Side-chain changes in a minibinder against a Vibrio RloB domain-containing protein

A tryptophan in a loop of the target, an RloB domain-containing protein from Vibrio, sits among leucines and aspartates in the site examined here. To one side is a helix carrying charged side chains, and to the other a loop rich in proline. The binder is a 73-residue miniprotein that lays two helices across this surface. All structures and binding effects described here are computed, and none is measured.

Target sequence: MARKKQQKPTRHQRLQRTIVGEGPTEKAFLSHLRQFFNHEKIKITIKTAHGKGPNNIIGDAIGTYNATAKNMQVAALLDLDLDWDKSQVKDCDKCGIKLVGINPCIEALMIEILGLKLPHPATNESCKSLMQPKLSGSSTDKRSYEKLFTEEVINKALETSEKLREVKSLFQP

Starting binder: NPQSLETLRSMARILRKFEKYLGVLARQLADLEGSGGDPAVAEISRREYAEIEKSYLQLLQLYEEEAREAAAQ

Predicted complex (target, then binder):
Amino acid sequence: MARKKQQKPTRHQRLQRTIVGEGPTEKAFLSHLRQFFNHEKIKITIKTAHGKGPNNIIGDAIGTYNATAKNMQVAALLDLDLDWDKSQVKDCDKCGIKLVGINPCIEALMIEILGLKLPHPATNESCKSLMQPKLSGSSTDKRSYEKLFTEEVINKALETSEKLREVKSLFQP
Amino acid sequence: NPQSLETLRSMARILRKFEKYLGVLARQLADLEGSGGDPAVAEISRREYAEIEKSYLQLLQLYEEEAREAAAQ
């Protein structure tokens, strides 16, 4: 029997996690944040949900878990306006899918990071309307976030924003 | 069922986020209406409140069912 060379365990054999976001804006902003939240022990892939009907991020996360190689972790960044299904919640626990809620939307987090006053009321529409004109390009292009969301701004916001710390946890082991 | 406890913890965490947000939004809507704010903004915001409240109540019902199932075991 030929002896195979034993492969050394290395730090490059990292955990892998896929983060499922609702849409292209979430993907772009999370992709921008990834450069600041990198961790040597976990590799992060970011995708968007692509189900039909009401945005079913949880269903897409479960489908991603079932379709990927073993040892892939899955997380979802959720808006709080989902239709909940009992079997999907149970499947998340069985699959170990990490759920982080954002209220009302990722633009509210952006406003908070910048130290700006939230709109009154702070709704999905009002937060998007406030944030979009401040960006240097499309909200779906990660480069649009470079001017405002610098490493210094992000690091300062981590000291005061529980929401940002929860989002950072998506990038950590 | 030991996995029912993990499900209950996950639901409870999300329910607390719902409750915080709904409370803040309800107060902000009351302020907007009390100060003579834009009726179009108020209407859009009331619709958003209703959608989030519907989602909250769905999850709360699932949580209560899961709690009953865990207690029966």
């Amino acid at each position: 029997m030929a002896r195979k060379k034993q492969q050394k365990p290395t730090r490059h054999q990292r955990l892998q996690r896929t983060i499922v976001g609702e849409g292209p804006t979430e993907k772009a902003f999370l992709s921008h944040l990834r450069q600041f939240f990198n961790h040597e022990k976990i590799k992060i892939t970011i995708k968007t949900a692509h189900g039909k009907g009401p945005n079913n991020i949880i269903g897409d996360a479960i489908g991603t878990y079932n379709a990927t190689a073993k040892n892939m972790q899955v997380a979802a960044l959720l808006d709080l306006d989902l239709d909940w299904d009992k079997s999907q919640v149970k499947d998340c626990d069985k699959c170990g899918i990490k759920l982080v809620g954002i209220n009302p939307c990722i633009e509210a987090l952006m406003i908070e990071i910048l130290g700006l006053k939230l709109p009154h009321p702070a709704t999905n529409e009002s937060c998007k309307s406030l944030m979009q004109p401040k960006l240097s390009g499309s909200s779906t292009d990660k480069r649009s976030y470079e001017k405002l969301f610098t490493e210094e701004v992000i690091n300062k916001a981590l000291e005061t924003s529980e929401k940002l710390r929860e989002v950072k946890s998506l990038f950590q082991p | 069922n030991p996995q029912s406890l993990e499900t209950l913890r996950s639901m409870a965490r999300i329910l607390r986020k719902f409750e915080k947000y709904l409370g803040v939004l309800a107060r902000q809507l009351a302020d907007l209406e009390g100060s003579g704010g834009d009726p179009a903004v108020a209407e859009i915001s009331r619709r958003e409140y209703a959608e989030i409240e519907k989602s909250y109540l769905q999850l709360l019902q699932l949580y209560e069912e899961e709690a009953r199932e865990a207690a029966a075991q």

In the starting model, binder Ile14 from helix 1 and Ser55, Gln58, Leu59 and Leu62 from helix 2 gather around target Trp84. Binder Thr7 hydrogen-bonds to target Asp93, and glutamates late in helix 2 pair with target Lys86 and Lys90. At the other end, binder Tyr21 and Gln28 hydrogen-bond to the backbone of target Ala122. Each round alters the best design so far, called the incumbent, and is judged against it.

Round 1 makes Ser55Leu and Leu62Ser in helix 2, and the pair is predicted to impair binding severely. In the incumbent, Ser55 hydrogen-bonds to target Trp84 and the Leu82 backbone, while Leu62 rests against target Trp84 and Lys86. The variant cannot be placed reliably, so its contacts are unknown. Removing a hydroxyl from a polar spot and shrinking a hydrophobic side chain could each be costly, but their effects cannot be separated. The starting design stays.

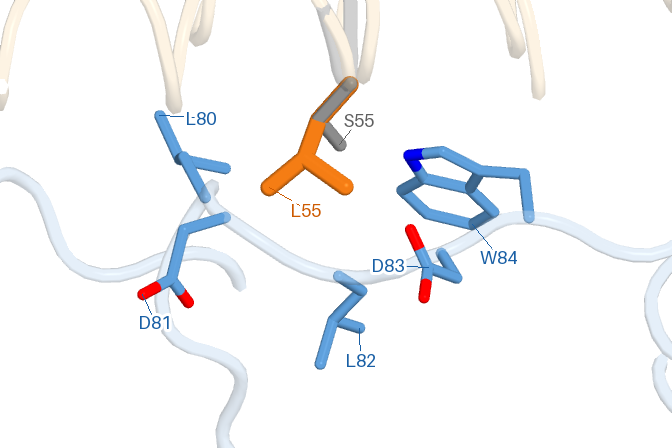
Ser55Leu laid onto the earlier pose, with the old side chain gray, the new one orange and target residues Leu80 through Trp84 blue. Only one of the repeated predictions is pictured each time, with dashes for its possible hydrogen bonds; a bond that most other predictions lack is treated as absent in the text.

Round 2 makes Gln3Val in the binder's N-terminal loop. The predicted effect is large and positive. Glutamine only grazes target Asp93, whereas valine settles against both Lys90 and Asp93. The backbone of binder Asn1 gains a hydrogen bond to target Lys90, although binder Glu69 loses its salt bridge there. A compact, branched side chain probably fits the carbon portions of these charged residues and helps seat the loop. This variant becomes the incumbent.

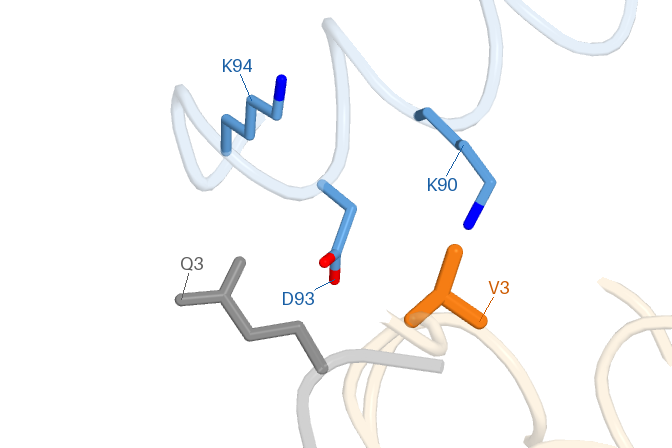
Gln3Val beside target Lys90, Asp93 and Lys94.

Round 3 combines Gln58Arg and Leu62Ile in helix 2, leaving predicted binding about the same. Arginine keeps glutamine's packing and backbone hydrogen bond at target Trp84 but gives up the bond to Asp83. Isoleucine retains leucine's contacts and extends to target Asp85 and Val89. A loss may offset a gain, or both changes may be neutral. Neither is kept.

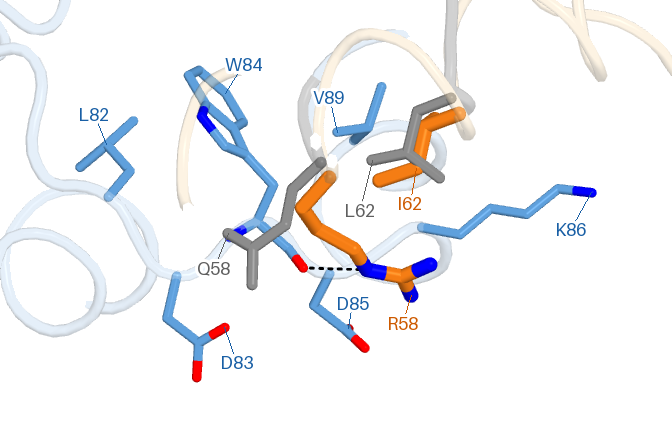
Gln58Arg and Leu62Ile with target Asp83, Trp84, Asp85, Lys86 and Val89.

Round 4 tries Tyr21Ile in helix 1, and the variant is expected to bind about as well as the incumbent. Tyrosine lies against target Pro104 and Ala122 and hydrogen-bonds to the Ala122 backbone. Isoleucine cannot make that bond and touches Asn103 and Pro104. Nearby, binder Leu25 now meets target Ala122 and binder Asp31 bonds to target His120, which may compensate. Tyr21 stays.

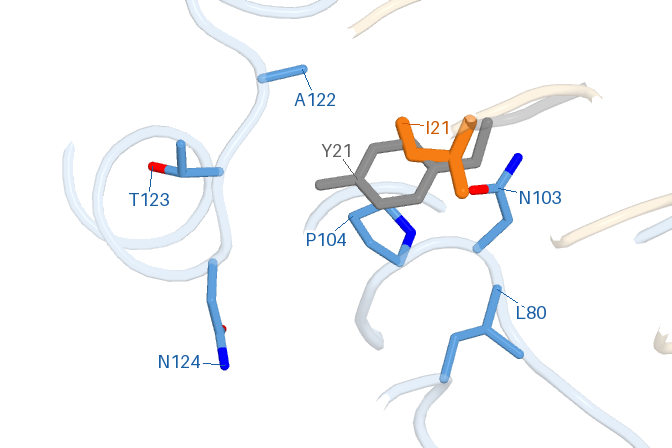
Tyr21Ile among target Leu80, Asn103, Pro104 and Ala122.

In round 5, Ser10Ala in helix 1 has an essentially neutral predicted effect. Both side chains only brush target Leu99, which suggests that the hydroxyl contributes little in this design. The incumbent keeps its serine.

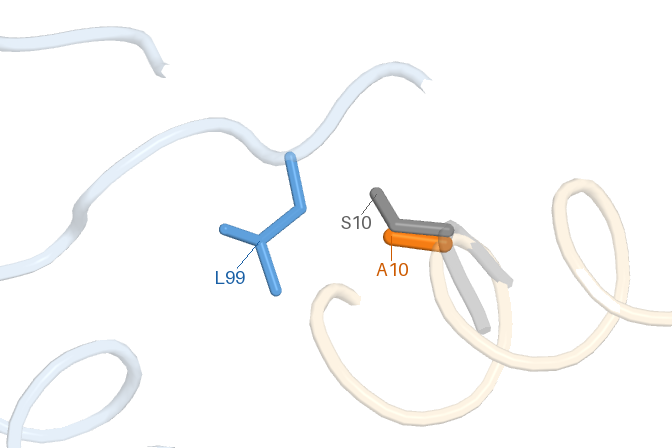
Ser10Ala next to target Leu99.

Round 6 introduces Leu25Trp in helix 1, which is predicted to impair binding. Leucine scarcely reaches target Ala122, while tryptophan makes contact with Thr123. Binder Q28's position nearby is also affected: the glutamine loses its hydrogen bond to the target Pro119 backbone and its packing against Pro121, and bonds to His120 instead. The bulky ring may disturb a neighbor's fit to this loop by more than its own contact repays. The change is dropped.

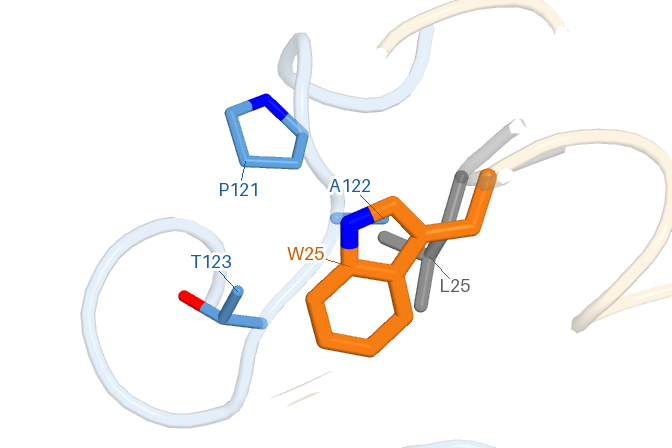
Leu25Trp with target Pro121, Ala122 and Thr123.

Round 7 makes Val3Tyr in the N-terminal loop, and the result is expected to be a much weaker binder. Valine's packing against target Lys90 and Asp93 gives way to glancing contact with Asp93 and Gly96. Binder Asn1 loses its hydrogen bond to target Lys90, and binder Ser4 its bonds to Asp93. The ring seems too large for valine's place, displacing the loop, and new contacts from helix 2 to target Asn124 and Glu125 do not make up for it. Val3 remains.

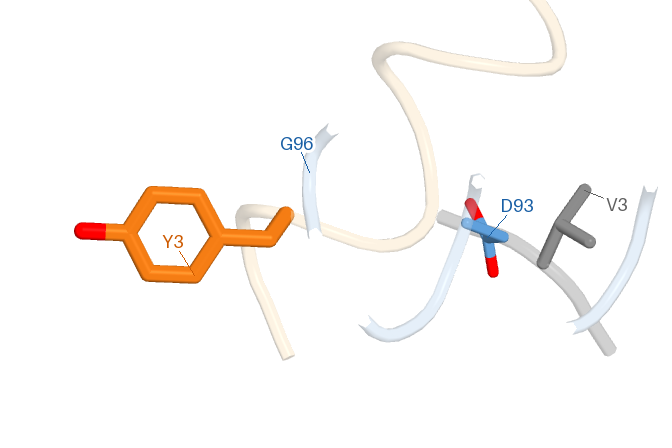
Val3Tyr near target Asp93 and Gly96, with the old binder laid onto the new pose.

Round 8 tests Lys17Leu in helix 1, with no appreciable change in predicted binding. Lysine forms a salt bridge with target Glu166 and a hydrogen bond to the Gly101 backbone. Leucine forfeits both, but still lies against Gly101 and Asn103 and also reaches Lys163. The charge pair appears dispensable, as is common where water competes for charged groups. The incumbent is unchanged.

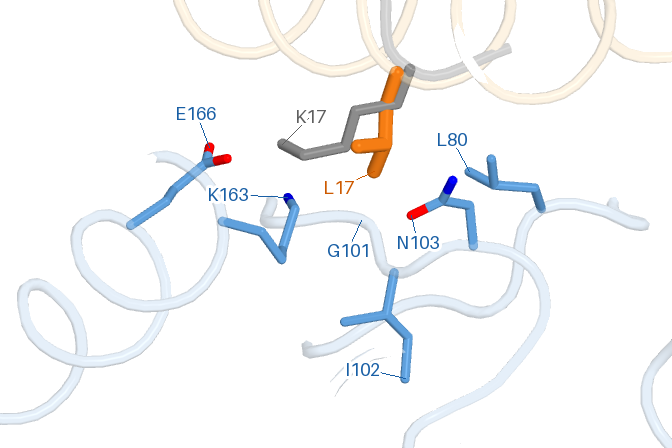
Lys17Leu with target Gly101, Asn103, Lys163 and Glu166.

Round 9 makes Leu59Met in helix 2, and the predicted effect is negative. Either residue contacts target Trp84, but the surroundings loosen with methionine. Binder Ile14 leaves target Leu99, binder Ser55 loses its hydrogen bond to Trp84, and binder Gln58 loses its bond to Asp83. Leucine's branched shape may support this cluster better than a flexible, unbranched chain does. Leu59 is retained.

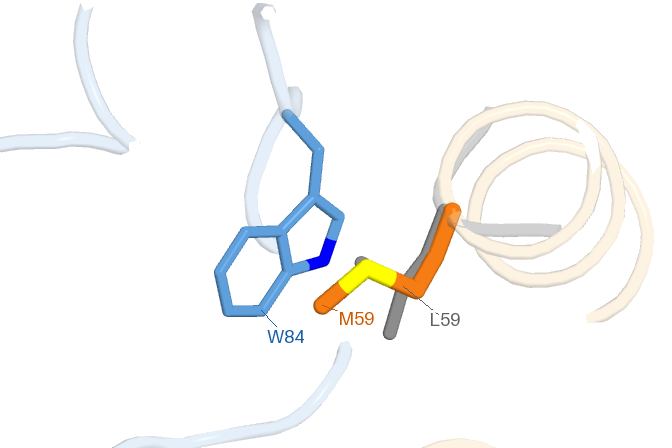
Leu59Met against target Trp84.

Round 10 pairs Val3Tyr with Ser4Asp in the N-terminal loop and is predicted to impair binding greatly. Tyrosine leaves valine's site and hydrogen-bonds to target Gln73. Ser4 bonds to target Asp93 through both side chain and backbone, whereas aspartate hardly meets it, and binder Asn1 again loses target Lys90. Repulsion between the aspartates is plausible, but Val3Tyr alone already carries a large predicted penalty, so the share due to Ser4Asp is unknown. Both changes are discarded.

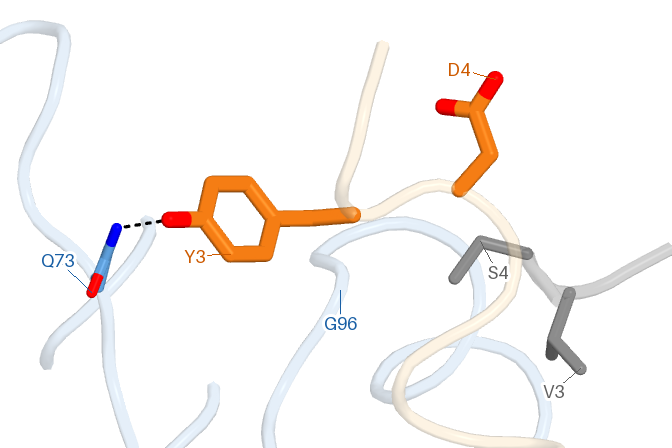
Val3Tyr and Ser4Asp with target Gln73 and Gly96, the old binder laid onto the new pose.

Round 11 brings together Ser4His in the loop and Val24Leu in helix 1. This variant is expected to be a weaker binder. Histidine touches target Asp93 and keeps a side-chain hydrogen bond to it, but serine's backbone bond disappears, as does the bond from binder Asn1 to target Lys90. Position 24 stays at the fringe of target Leu118 and Ala122 with either residue. The contacts suggest a less well seated loop, though neither change is tested alone. The incumbent stands.

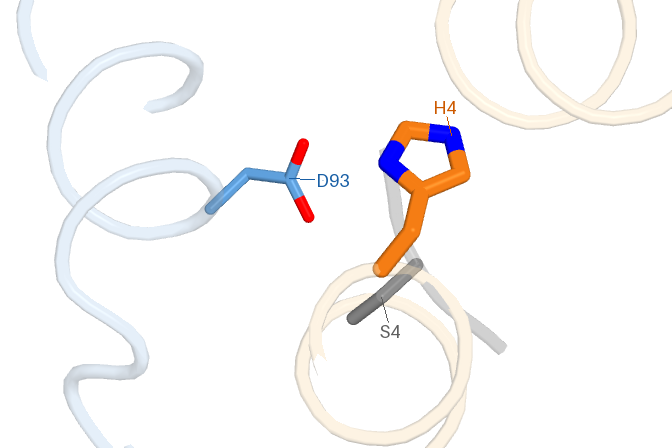
Ser4His beside target Asp93.

Round 12 makes Thr7Arg in helix 1 and Leu59Phe in helix 2, with a strongly negative predicted effect. The binder adopts a different pose. Threonine's hydrogen bond to target Asp93 is replaced by arginine's bonds to target Tyr65 and the Cys95 backbone, and position 59 moves from target Trp84 to target Ile62. One or both larger side chains probably fail to fit the original arrangement. Neither goes forward.

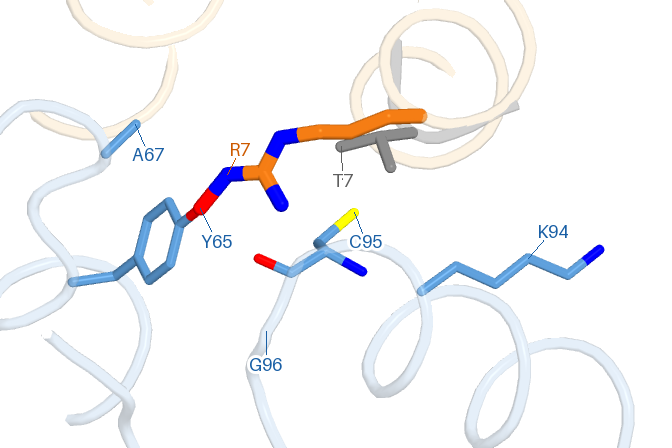
Thr7Arg with target Tyr65, Lys94 and Cys95, the old binder laid onto the new pose.

Round 13 combines Lys17Ser in helix 1 with Leu62Ile in helix 2, and the pair is predicted to improve binding. Serine trades lysine's contacts, including the salt bridge to target Glu166, for a hydrogen bond to Lys163, while binder Arg13 comes to rest against Glu166. Isoleucine again adds target Asp85 and Val89 to its contacts with Trp84 and Lys86, and binder Glu66 gains a salt bridge to Lys86. Since Leu62Ile gives no net gain alongside Gln58Arg, the benefit could come from serine, from isoleucine without that arginine, or from the combination. Both changes enter the incumbent.

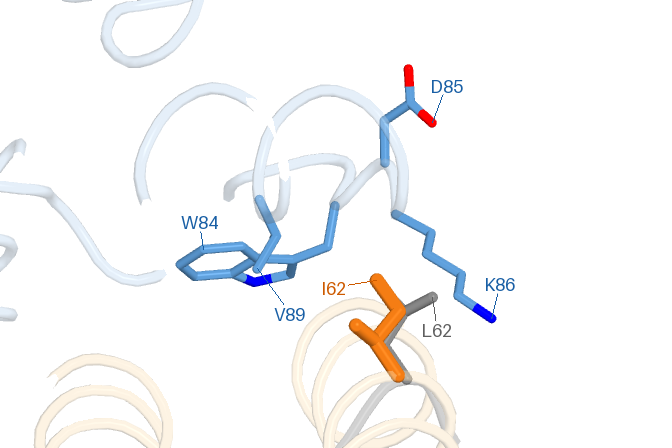
Leu62Ile with target Trp84, Asp85, Lys86 and Val89.

Round 14 makes Phe18Tyr in helix 1 and Ser45Ile in helix 2, giving what is expected to be a stronger binder. Phenylalanine lies against target Leu80 and Trp84. Tyrosine keeps the Leu80 packing and hydrogen-bonds to the Leu80 backbone and to Trp84, partners that binder Ser55 now gives up. Isoleucine covers target Pro121, which serine only skims, and binder Lys54 gains a salt bridge to target Asp83. A hydroxyl suited to the polar edge of a hydrophobic patch and a nonpolar side chain against a proline ring are both plausible contributors, and neither is isolated. Both are carried forward.

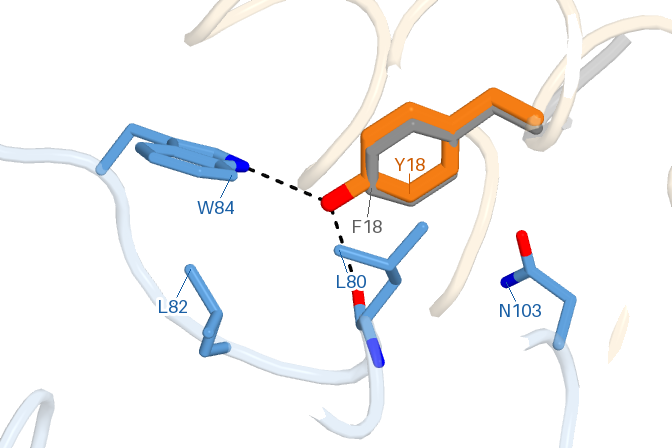
Phe18Tyr among target Leu80, Leu82, Trp84 and Asn103.

Round 15 tries Gln58Val in helix 2, and predicted binding holds roughly level. Valine still touches target Trp84 but cannot form glutamine's hydrogen bonds to Asp83 and the Trp84 backbone. The salt bridge from binder Lys54 also goes, while binder Ser17 gains a bond to target Asn103. The polar contacts around Asp83 seem to add little on balance. Gln58 stays.

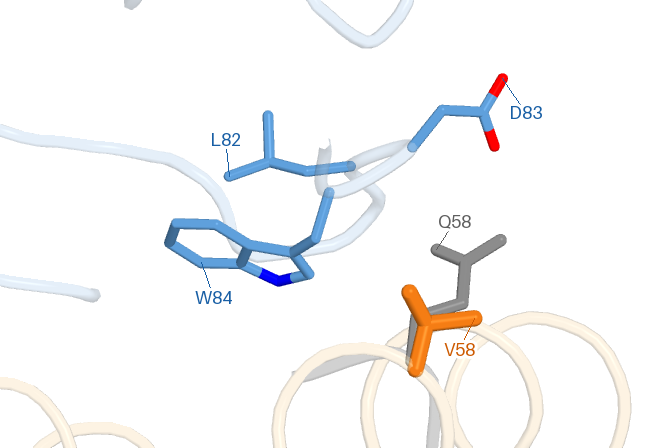
Gln58Val with target Leu82, Asp83 and Trp84.

In round 16, Pro2Leu in the N-terminal loop is predicted neither to improve nor to impair binding appreciably. Proline sits at the margin of target Lys90 and Asp93, and leucine only skirts Asp93, so the position probably matters little to the interface. Binder Val3 loses its contact with Lys90 at no evident cost. The change is not adopted.

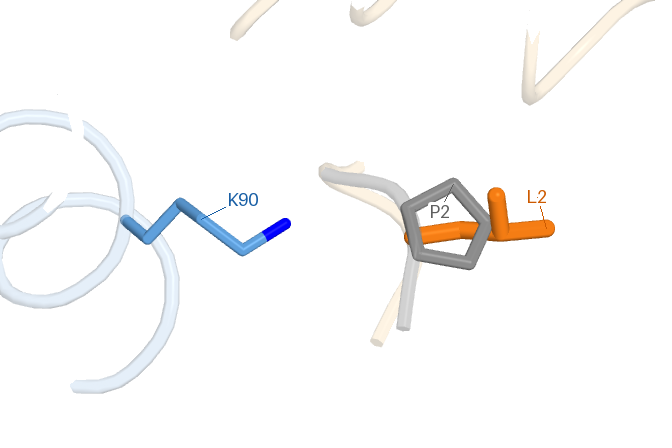
Pro2Leu near target Lys90.

Round 17 makes Gln58Asn in helix 2, and the predicted effect is about neutral. The shorter amide preserves the packing and backbone hydrogen bond at target Trp84 but no longer bonds to Asp83, and binder Lys54 loses its salt bridge to that residue. As with arginine and valine here, contact with Asp83 appears optional. The incumbent keeps glutamine.

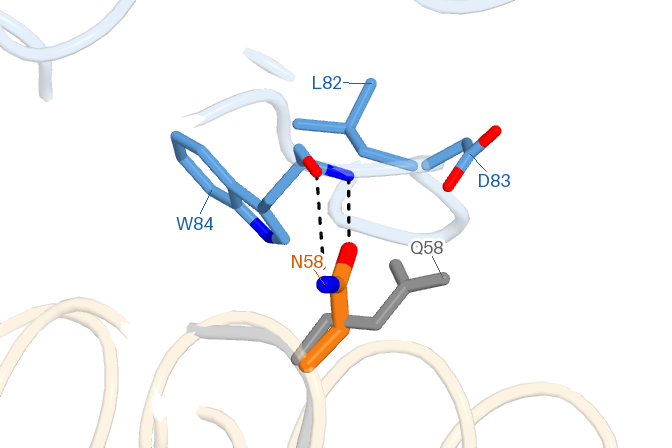
Gln58Asn with target Leu82, Asp83 and Trp84.

The best design overall is the round 14 variant, which carries Gln3Val, Lys17Ser, Phe18Tyr, Ser45Ile and Leu62Ile. It is expected to be a much stronger binder than the starting design, and its interface is modelled with confidence.

Final binder: NPVSLETLRSMARILRSYEKYLGVLARQLADLEGSGGDPAVAEIIRREYAEIEKSYLQLLQIYEEEAREAAAQ

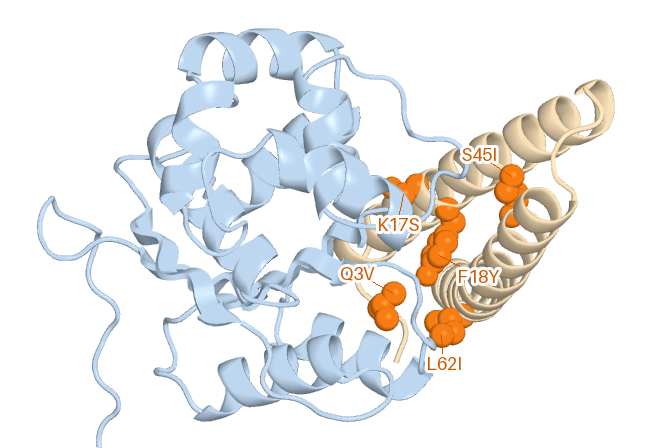
The whole final complex, with the target pale blue, the binder pale orange and the side chains that differ from the start as orange spheres.

The predictions favor a binder that surrounds target Trp84 with branched hydrophobic side chains, here Ile14, Leu59 and Ile62, and supplies hydroxyls to the neighboring target backbone, here from Tyr18 and Ser55. At target Lys90 and Asp93 they favor compact residues: valine at binder position 3, the clearest gain from a single change, with Ser4 and Thr7 as hydrogen-bond partners for the aspartate. Binder Glu65 and Glu66 complement the lysines of that target helix. Along the target loop from Pro119 to Ala122, the favored design offers hydrogen bonds from Gln28 and nonpolar cover from Val41 and Ile45. The support for Ser17 with Ile62, and for Tyr18 with Ile45, applies to each pair jointly.

Binder positions 2, 10, 21 and 58 tolerate the substitutions tried, and position 17 does not appear to need a positive charge. The predictions disfavor tyrosine at 3, tryptophan at 25 and methionine at 59. They also disfavor the paired changes that enlarge Ser4, put arginine at 7 with phenylalanine at 59, or exchange the polar and hydrophobic roles of 55 and 62. On this target they tend to favor side chains that fit their place while leaving the N-terminal loop and the cluster around Trp84 seated.